Side-chain swaps in a nanobody modelled against a Clostridium VOC family protein

Target, a VOC family protein from Clostridium: MENMKKPTFSLSHVGINSENIEKAKNTATLLANLFDFEQNETEISIFVEKCVEVMKHKGFGTYGHIGFYTENVGDSMKYLKEKGIKFDFESAKYNDNNELILIYMEEEISGFAIHLTSKK

Starting nanobody (both chains numbered sequentially, with no antibody scheme): QVQLVESGGGLVQAGGSLRLSCAASGSTSRIYSMGWYRQAPGKQRDFLAVIFRDGEADYADSVKGRFTISRDNAKNTAYLQMNSLKVEDTAVYYCAADLRGGSHYDYWGQGTQVTVSS

Here is the predicted structure of the unmutated complex.
Amino acid sequence: MENMKKPTFSLSHVGINSENIEKAKNTATLLANLFDFEQNETEISIFVEKCVEVMKHKGFGTYGHIGFYTENVGDSMKYLKEKGIKFDFESAKYNDNNELILIYMEEEISGFAIHLTSKK
Amino acid sequence: QVQLVESGGGLVQAGGSLRLSCAASGSTSRIYSMGWYRQAPGKQRDFLAVIFRDGEADYADSVKGRFTISRDNAKNTAYLQMNSLKVEDTAVYYCAADLRGGSHYDYWGQGTQVTVSS
Repeated sequence: MENMKKPTFSLSHVGINSENIEKAKNTATLLANLFDFEQNETEISIFVEKCVEVMKHKGFGTYGHIGFYTENVGDSMKYLKEKGIKFDFESAKYNDNNELILIYMEEEISGFAIHLTSKK
Repeated sequence: QVQLVESGGGLVQAGGSLRLSCAASGSTSRIYSMGWYRQAPGKQRDFLAVIFRDGEADYADSVKGRFTISRDNAKNTAYLQMNSLKVEDTAVYYCAADLRGGSHYDYWGQGTQVTVSS
């Protein structure tokens, strides 16, 4: 499938805001213990089974964030812009080849910040 | 969009103290967190400490109790107070900043050398 104008999207992960580091660690540990999931702690967050990101503090979004995987973030952003979606270019992340790999929508949806990512 | 400049490194005797500074400029209102790392020659880069906008901090076990990270939001500057320095603390110290809750820091400083002599 090459040169498609309609990109595909799938759920990458869900981000959960935490009030502080202690609560974030407790949330991540609870989820990991309940479901026998692996934890992967970074400096600013704790990933649980790769699909839940527990933020060590409040990140974007009133309740948290939702990341959608798409193979080409730039193309998918253009597609969504044609539907009237605005993006927050201050949030943009690029890989070593200067390709766009993550960007947030400007506005929340139902209290969640929404981003596109090409990282599965 | 964000530039980071470290300062405060130098030569110090074991048991001594140093305070590092990391001044941020540019689009600093969006900084989610600032952190300190270090790298000795031939070693992997080690995480030391992270501080969030409200001043809450987390530390690597290796420096907990000896190092303190702080920030001055009005000056967009993060600090690392290093006490009870040991020869093994000798490294280049790097400041980093993240604008959004990802697993990778977006911006890095050029580093400042800390050398601890016995």

All structures and changes in binding are computed predictions, not laboratory measurements.

Trial 1 makes the binder swaps F52E/Y105I. F52, in CDR2, rests against target I21, I44, K56 and H57, and Y105, in CDR3, against target E43. The variant's predicted affinity sinks below that of the parent, meaning the best design so far. No reliable pose emerges, so new contacts are unknown. A carboxylate plausibly suits the two isoleucines poorly, though either swap could be responsible.

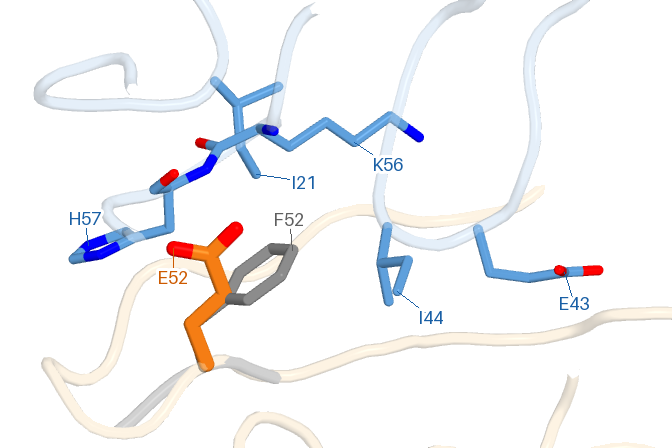
F52E overlaid on the parent's pose near target I21, I44, K56 and H57, with the old side chain gray, the new one orange and target residues blue. Here and below, any dashes link polar atoms that lie close in one sampled model; the text goes by what most predictions agree on, which may be fewer bonds.

Trial 2 tests F52L/S103M, replacing the same ring and a CDR3 serine that lies against target T42. The variant is predicted to bind far less avidly than the parent. Again the placement is uncertain. Leucine preserves hydrophobicity, so the two trials together suggest, without isolating it, a need for a broad aromatic face at position 52.

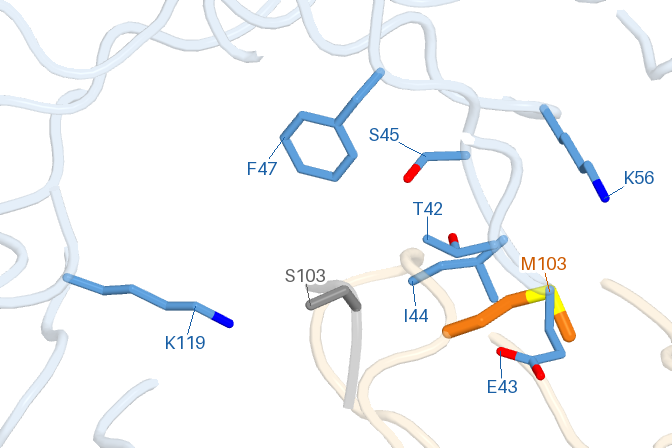
S103M overlaid on the parent's pose near target T42, E43 and F47.

Trial 3 tests R100G in CDR3, where the arginine leans on target F60, S91 and Y104. In this model, the swap appears to leave the binder better at binding, and it is carried forward. G100 makes a backbone-to-backbone hydrogen bond with target F60, and the backbones of binder G101 and G102 bond to target Y104 and K93. Binder Y32 adds a bond to the target I44 backbone, while binder D58 loses its salt bridge to target K56. Removing the side chain probably lets the loop settle close enough to bond through its main chain.

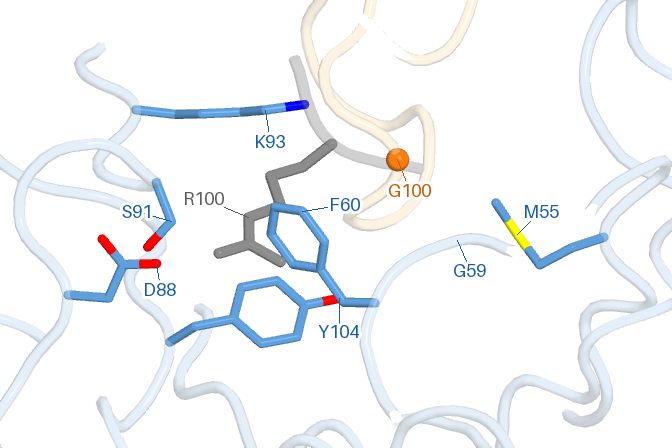
R100G with target F60, S91, K93 and Y104.

Trial 4 tests L99E/G100D in CDR3. L99 only grazes target F60 and E90, and G100 holds the backbone bond to F60. The computed binding outlook is negative. D100 lies against target F60 without that bond, binder G102 loses its bond to target K93, and E99 skims target E90. Both the loss of glycine and the added charge near an acidic residue may contribute.

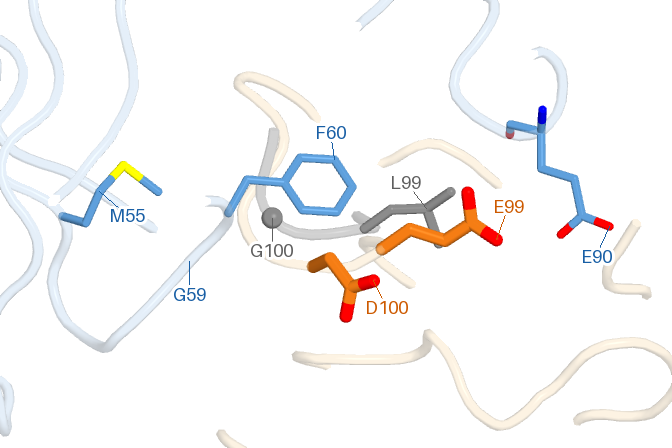
L99E/G100D with target G59, F60 and E90.

Trial 5 tests S33R/G101S. S33, in CDR1, makes slight contact with target I44, and the G101 backbone bonds to target Y104. The predicted interaction is much weaker than the parent's. R33 forms a salt bridge with target E43, but binder framework residues Y37 and F47 stop packing against that glutamate. S101 meets target F60, S91 and Y104, trading the original bond for one to the S91 backbone. The new contacts may displace more useful ones.

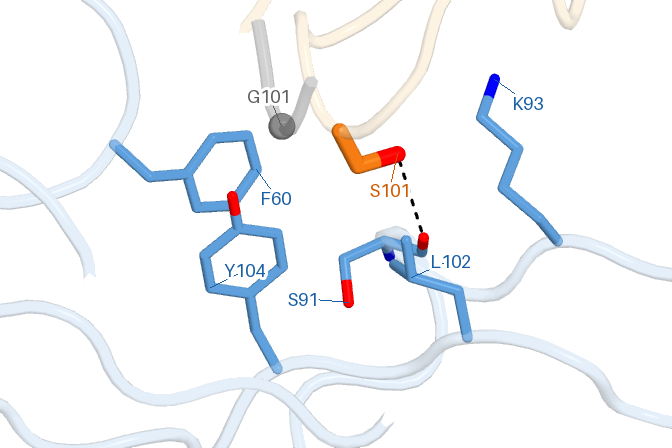
G101S with target F60, S91 and Y104.

Trial 6 tests E56Q/G101Y. E56, in CDR2, contacts target I21 and H57 and hydrogen-bonds to both, while G101 bonds to target Y104. Set against the parent, the variant is predicted to be the inferior binder. Q56 bonds to the backbone of target E19 and I21 but leaves H57. Y101 covers target F60, S91 and Y104 without the backbone bond. Either lost polar contact could account for the decline.

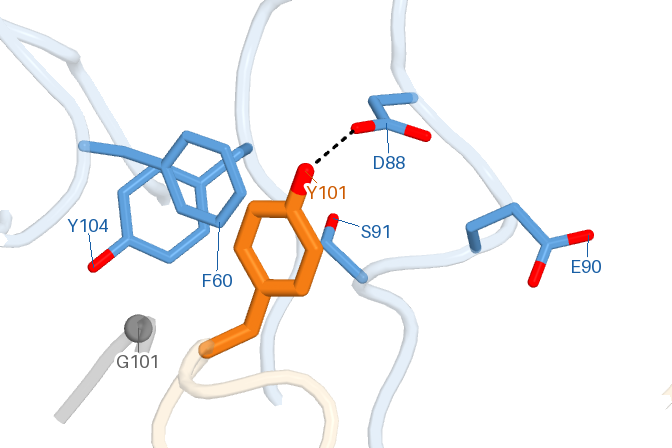
G101Y with target F60, S91 and Y104.

Trial 7 tests Y32K/G101V. Y32, in CDR1, spreads across target I44, M55 and H57 through G59, bonding to the backbone of I44 and H57. G101 supplies the bond to target Y104. The variant's modelled affinity falls below the parent's. K32 reaches only target F60, V101 shifts to target K93 and L102, and binder G100 loses its backbone bond. Both loops seem to be reseated, so neither swap can be singled out.

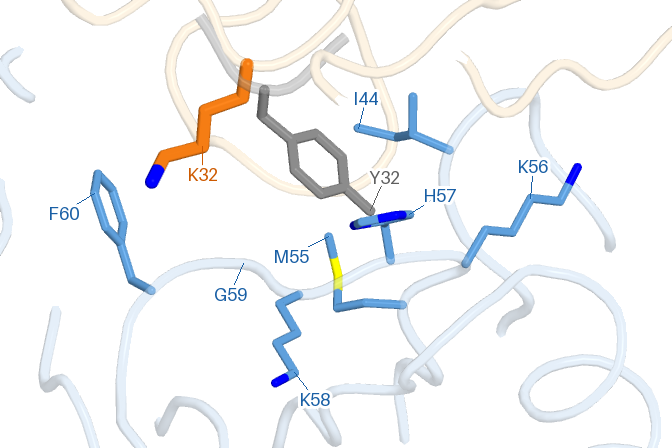
Y32K with target I44, M55, H57 and F60.

Trial 8 tests Y32N/F52W, changing that same tyrosine and the ring set among target I21, I44, K56 and H57. The variant is predicted to bind more avidly than the parent, and both swaps are kept. W52 touches the same residues, N32 bonds to the target K58 backbone, and the binder Q1 backbone gains a bond to target E90. The larger indole may fill its site more fully, although the gain belongs to the pair. The tyrosine's broad contact is dispensable in this setting.

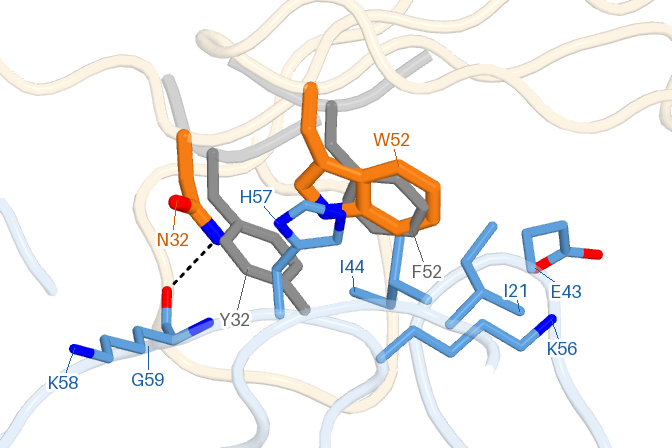
Y32N/F52W with target I21, I44, K56, H57 and K58.

Trial 9 tests G101I alone, at the glycine whose backbone bonds to target Y104. In this model, it appears to leave the binder far worse at binding. I101 retains that bond and nestles against target F60, K93, L102 and Y104, yet binder G102 loses its bond to target K93, and binder Q1 and S27 lose theirs to target E90. A side chain here probably disturbs the close fit of the loop, at a cost that extra packing does not repay.

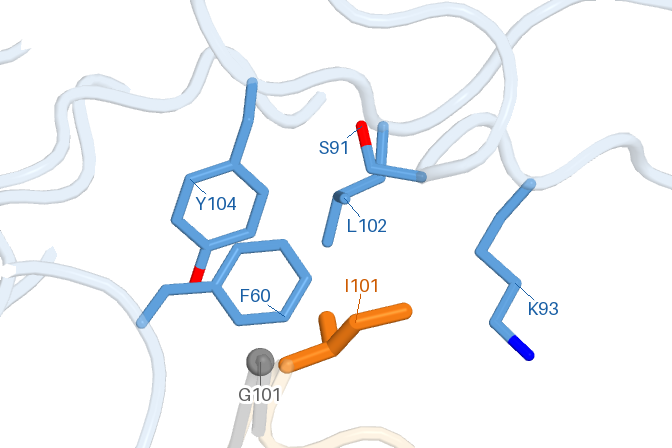
G101I with target F60, K93, L102 and Y104.

Trial 10 tests S27D/G101F. S27, in CDR1, hydrogen-bonds to target E90, and G101 to target Y104. Binding is expected to decline. D27 places a negative charge beside target E90, which likely repels it. F101 keeps the backbone bond and lies on target F60, S91 and Y104, but binder G102 again lets go of target K93. Small, branched and aromatic replacements for G101 have all accompanied losses, which points to a need for glycine itself.

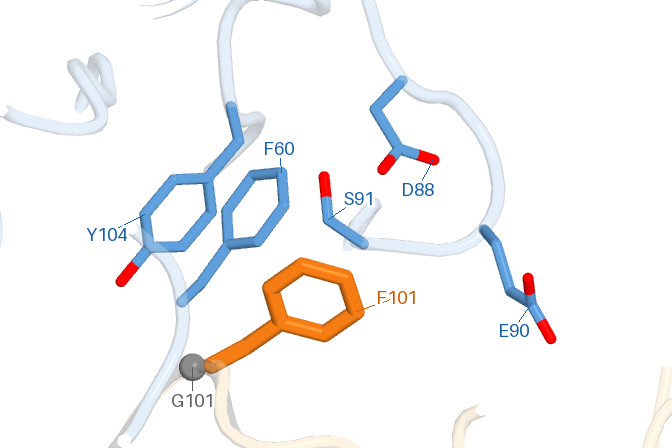
G101F with target F60, S91 and Y104.

Trial 11 tests D54N/S103P. D54, in CDR2, brushes target H57, and the S103 backbone bonds to target E53. The modelled interaction is weaker than the parent's. N54 remains marginal, while P103 meets target F47 and makes a backbone bond to target T42 instead of E53. Proline lacks an amide hydrogen and restricts the backbone, which may explain the loss, though D54N could contribute.

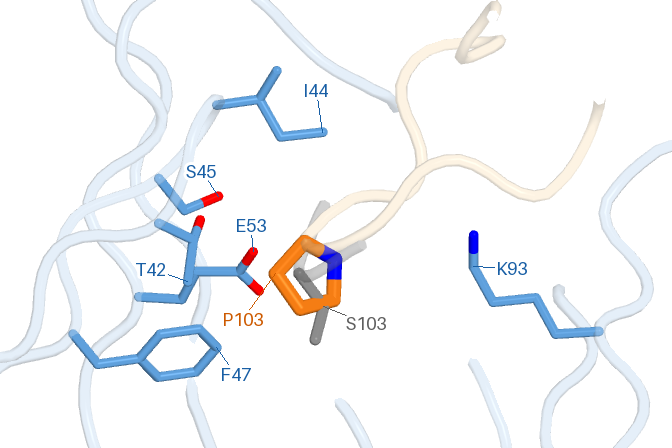
S103P with target T42, F47 and E53.

Trial 12 tests R30H/D98Y. R30, in CDR1, forms salt bridges with target D88 and E90, and D98, in CDR3, sits against target I44. Compared with the parent, the variant's predicted binding is greatly inferior. H30 hardly reaches target E90, and both bridges disappear, as do the bonds from binder Q1 and S27. Y98 contacts target I44 and M55, while binder W52 loses I44. Lost charge pairing and crowding are both plausible causes.

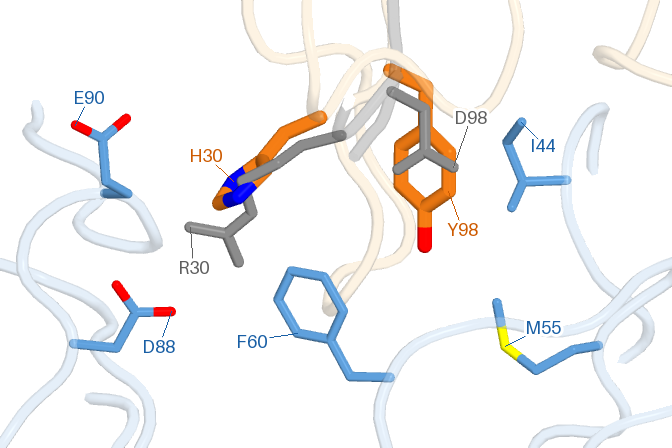
R30H/D98Y with target I44, M55, D88 and E90.

Trial 13 tests D54N/D98Y, at the aspartates that skim target H57 and rest on target I44, respectively. The variant's predicted affinity drops far below the parent's. N54 changes little, but Y98 again occupies target I44 and M55, and binder W52 again loses I44. This recurrence with R30 intact suggests that tyrosine competes with the tryptophan, although D98Y is not tested alone.

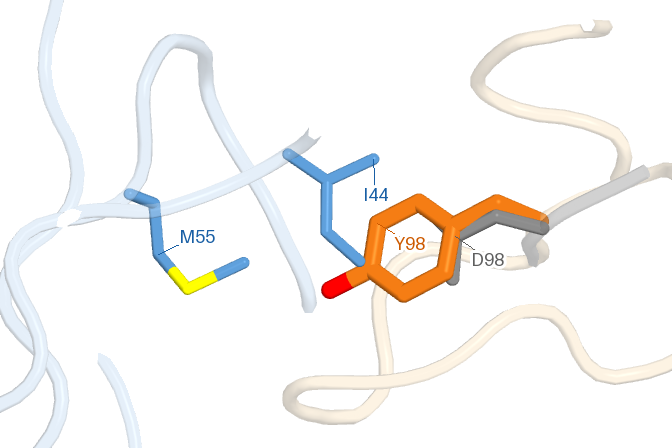
D98Y with target I44 and M55.

Trial 14 tests D58E/D98E. D58, in CDR2, touches target I21 and lies near the like-charged target E41, while D98 touches target I44. The variant is expected to bind more avidly than the parent, and both swaps are adopted. E58 forms salt bridges with target K25 and K56, despite staying near E41, and E98 keeps the contact with target I44. The extra methylene probably brings E58 within reach of both lysines, but E98 may share the credit.

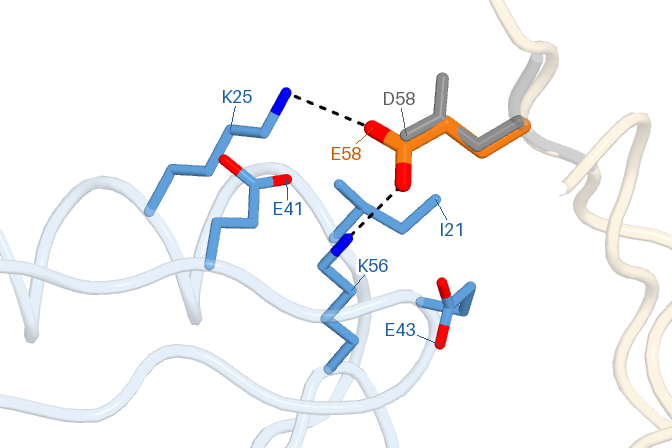
D58E with target I21, K25, E41 and K56.

Trial 15 tests S103L/D106S in CDR3. S103 now touches target F47 and makes backbone bonds to target T42 and E53, and D106 forms a salt bridge with target K93. In this model, the pair appears to leave binding no better or worse, so the parent stands. L103 keeps target F47 and E53 but drops T42, and S106 gives up the bridge. Either both changes are minor or they offset each other.

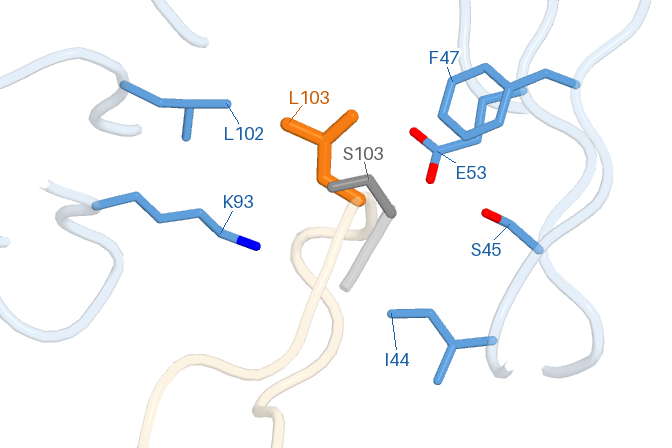
S103L with target F47, E53 and K93.

Trial 16 tests S103L alone, at the serine contacting target T42, F47 and E53. The computed binding outlook is neutral, and serine is retained. L103 lies against target F47 and K93 and preserves the backbone bond to E53, which may matter more than the side chain. With leucine neutral by itself, the preceding trial implies that the binder D106 salt bridge contributes little.

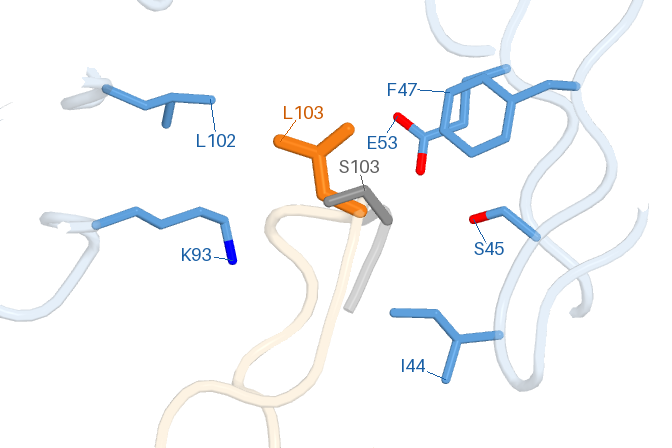
S103L with target S45, F47, E53 and K93.

Trial 17 tests R30N, replacing the arginine that pairs with target D88 and E90. The predicted interaction is weaker than the parent's. N30 offers only a hydrogen bond to target E90. Binder Q1 also loses E90, and binder S103 loses target T42 and F47. This single swap supports the inference, consistent with R30H, that the acidic patch prefers a long, positively charged partner.

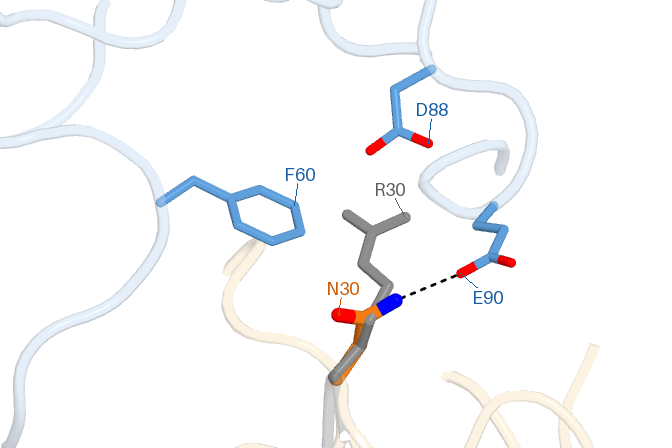
R30N with target D88 and E90.

Trial 18 tests E98Q/G100R. E98 lies against target I44, and G100 bonds to the target F60 backbone. Set against the parent, the variant is predicted to be a far inferior binder. Q98 keeps its contact, but R100 loses the backbone bond and scarcely meets target F60, while binder L99 comes away from target F60 and E90. Given trial 3, the restored arginine is the likelier cause, probably by holding the loop off the surface.

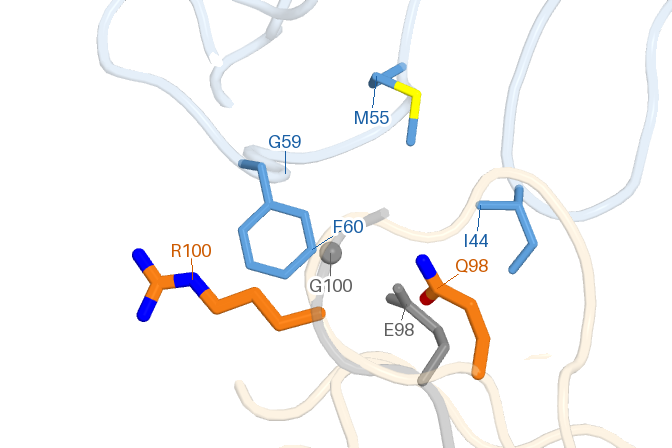
E98Q/G100R with target I44, G59 and F60.

Trial 19 tests W52F/E58A. W52 sits among target I21, I44, K56 and H57, and E58 touches target I21 and bridges to K25 and K56. The variant's modelled affinity falls below the parent's. F52 keeps the same neighbours with a smaller ring, whereas A58 loses both bridges and most of its contact with target I21. The missing bridges are the more visible explanation, but ring size may also count.

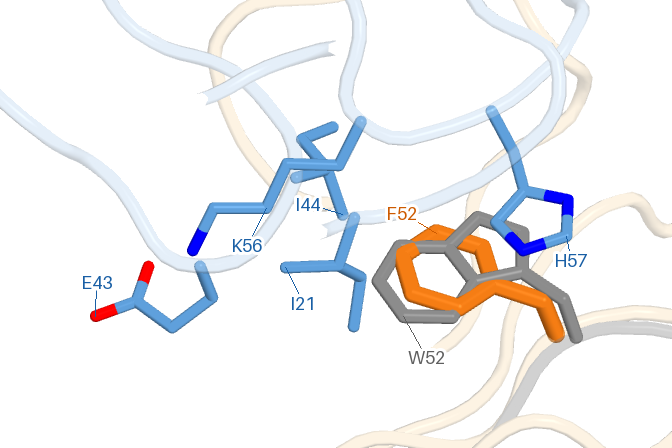
W52F with target I21, I44, K56 and H57.

The best design overall comes from trial 14 and carries Y32N/F52W/D58E/D98E/R100G. Its interface is modelled with confidence, and it is predicted to bind far better than the starting nanobody.

Final sequence: QVQLVESGGGLVQAGGSLRLSCAASGSTSRINSMGWYRQAPGKQRDFLAVIWRDGEAEYADSVKGRFTISRDNAKNTAYLQMNSLKVEDTAVYYCAAELGGGSHYDYWGQGTQVTVSS

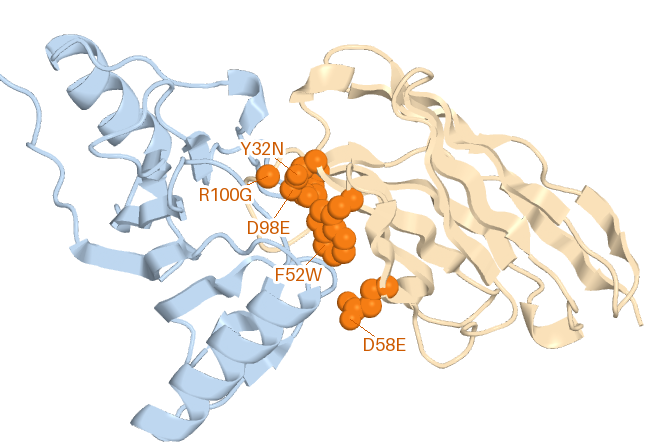
The final complex, with the target pale blue, the binder pale orange and side chains that differ from the start as orange spheres.

Against this target, the predictions favor glycine at binder positions 100 and 101, where the main chain bonds to target F60 and Y104, and arginine at 30, facing target D88 and E90. Single swaps support each of these. Paired swaps point to a large aromatic at binder 52, over target I21, I44, K56 and H57, and glutamate at 58, reaching target K25 and K56. The favored design also has binder N32 bonding to the target K58 backbone, E56 engaging target I21 and H57, E98 against target I44, and Y37 and F47 around target E43. Binder 103 accepts serine or leucine, and the charge at 106 seems optional.

The predictions disfavor side chains at binder 100 and 101 even when they add packing, and shorter, uncharged residues at 30. With less certainty, they argue against a non-aromatic residue at 52, tyrosine at 98, proline at 103 and new acidic groups beside target E90.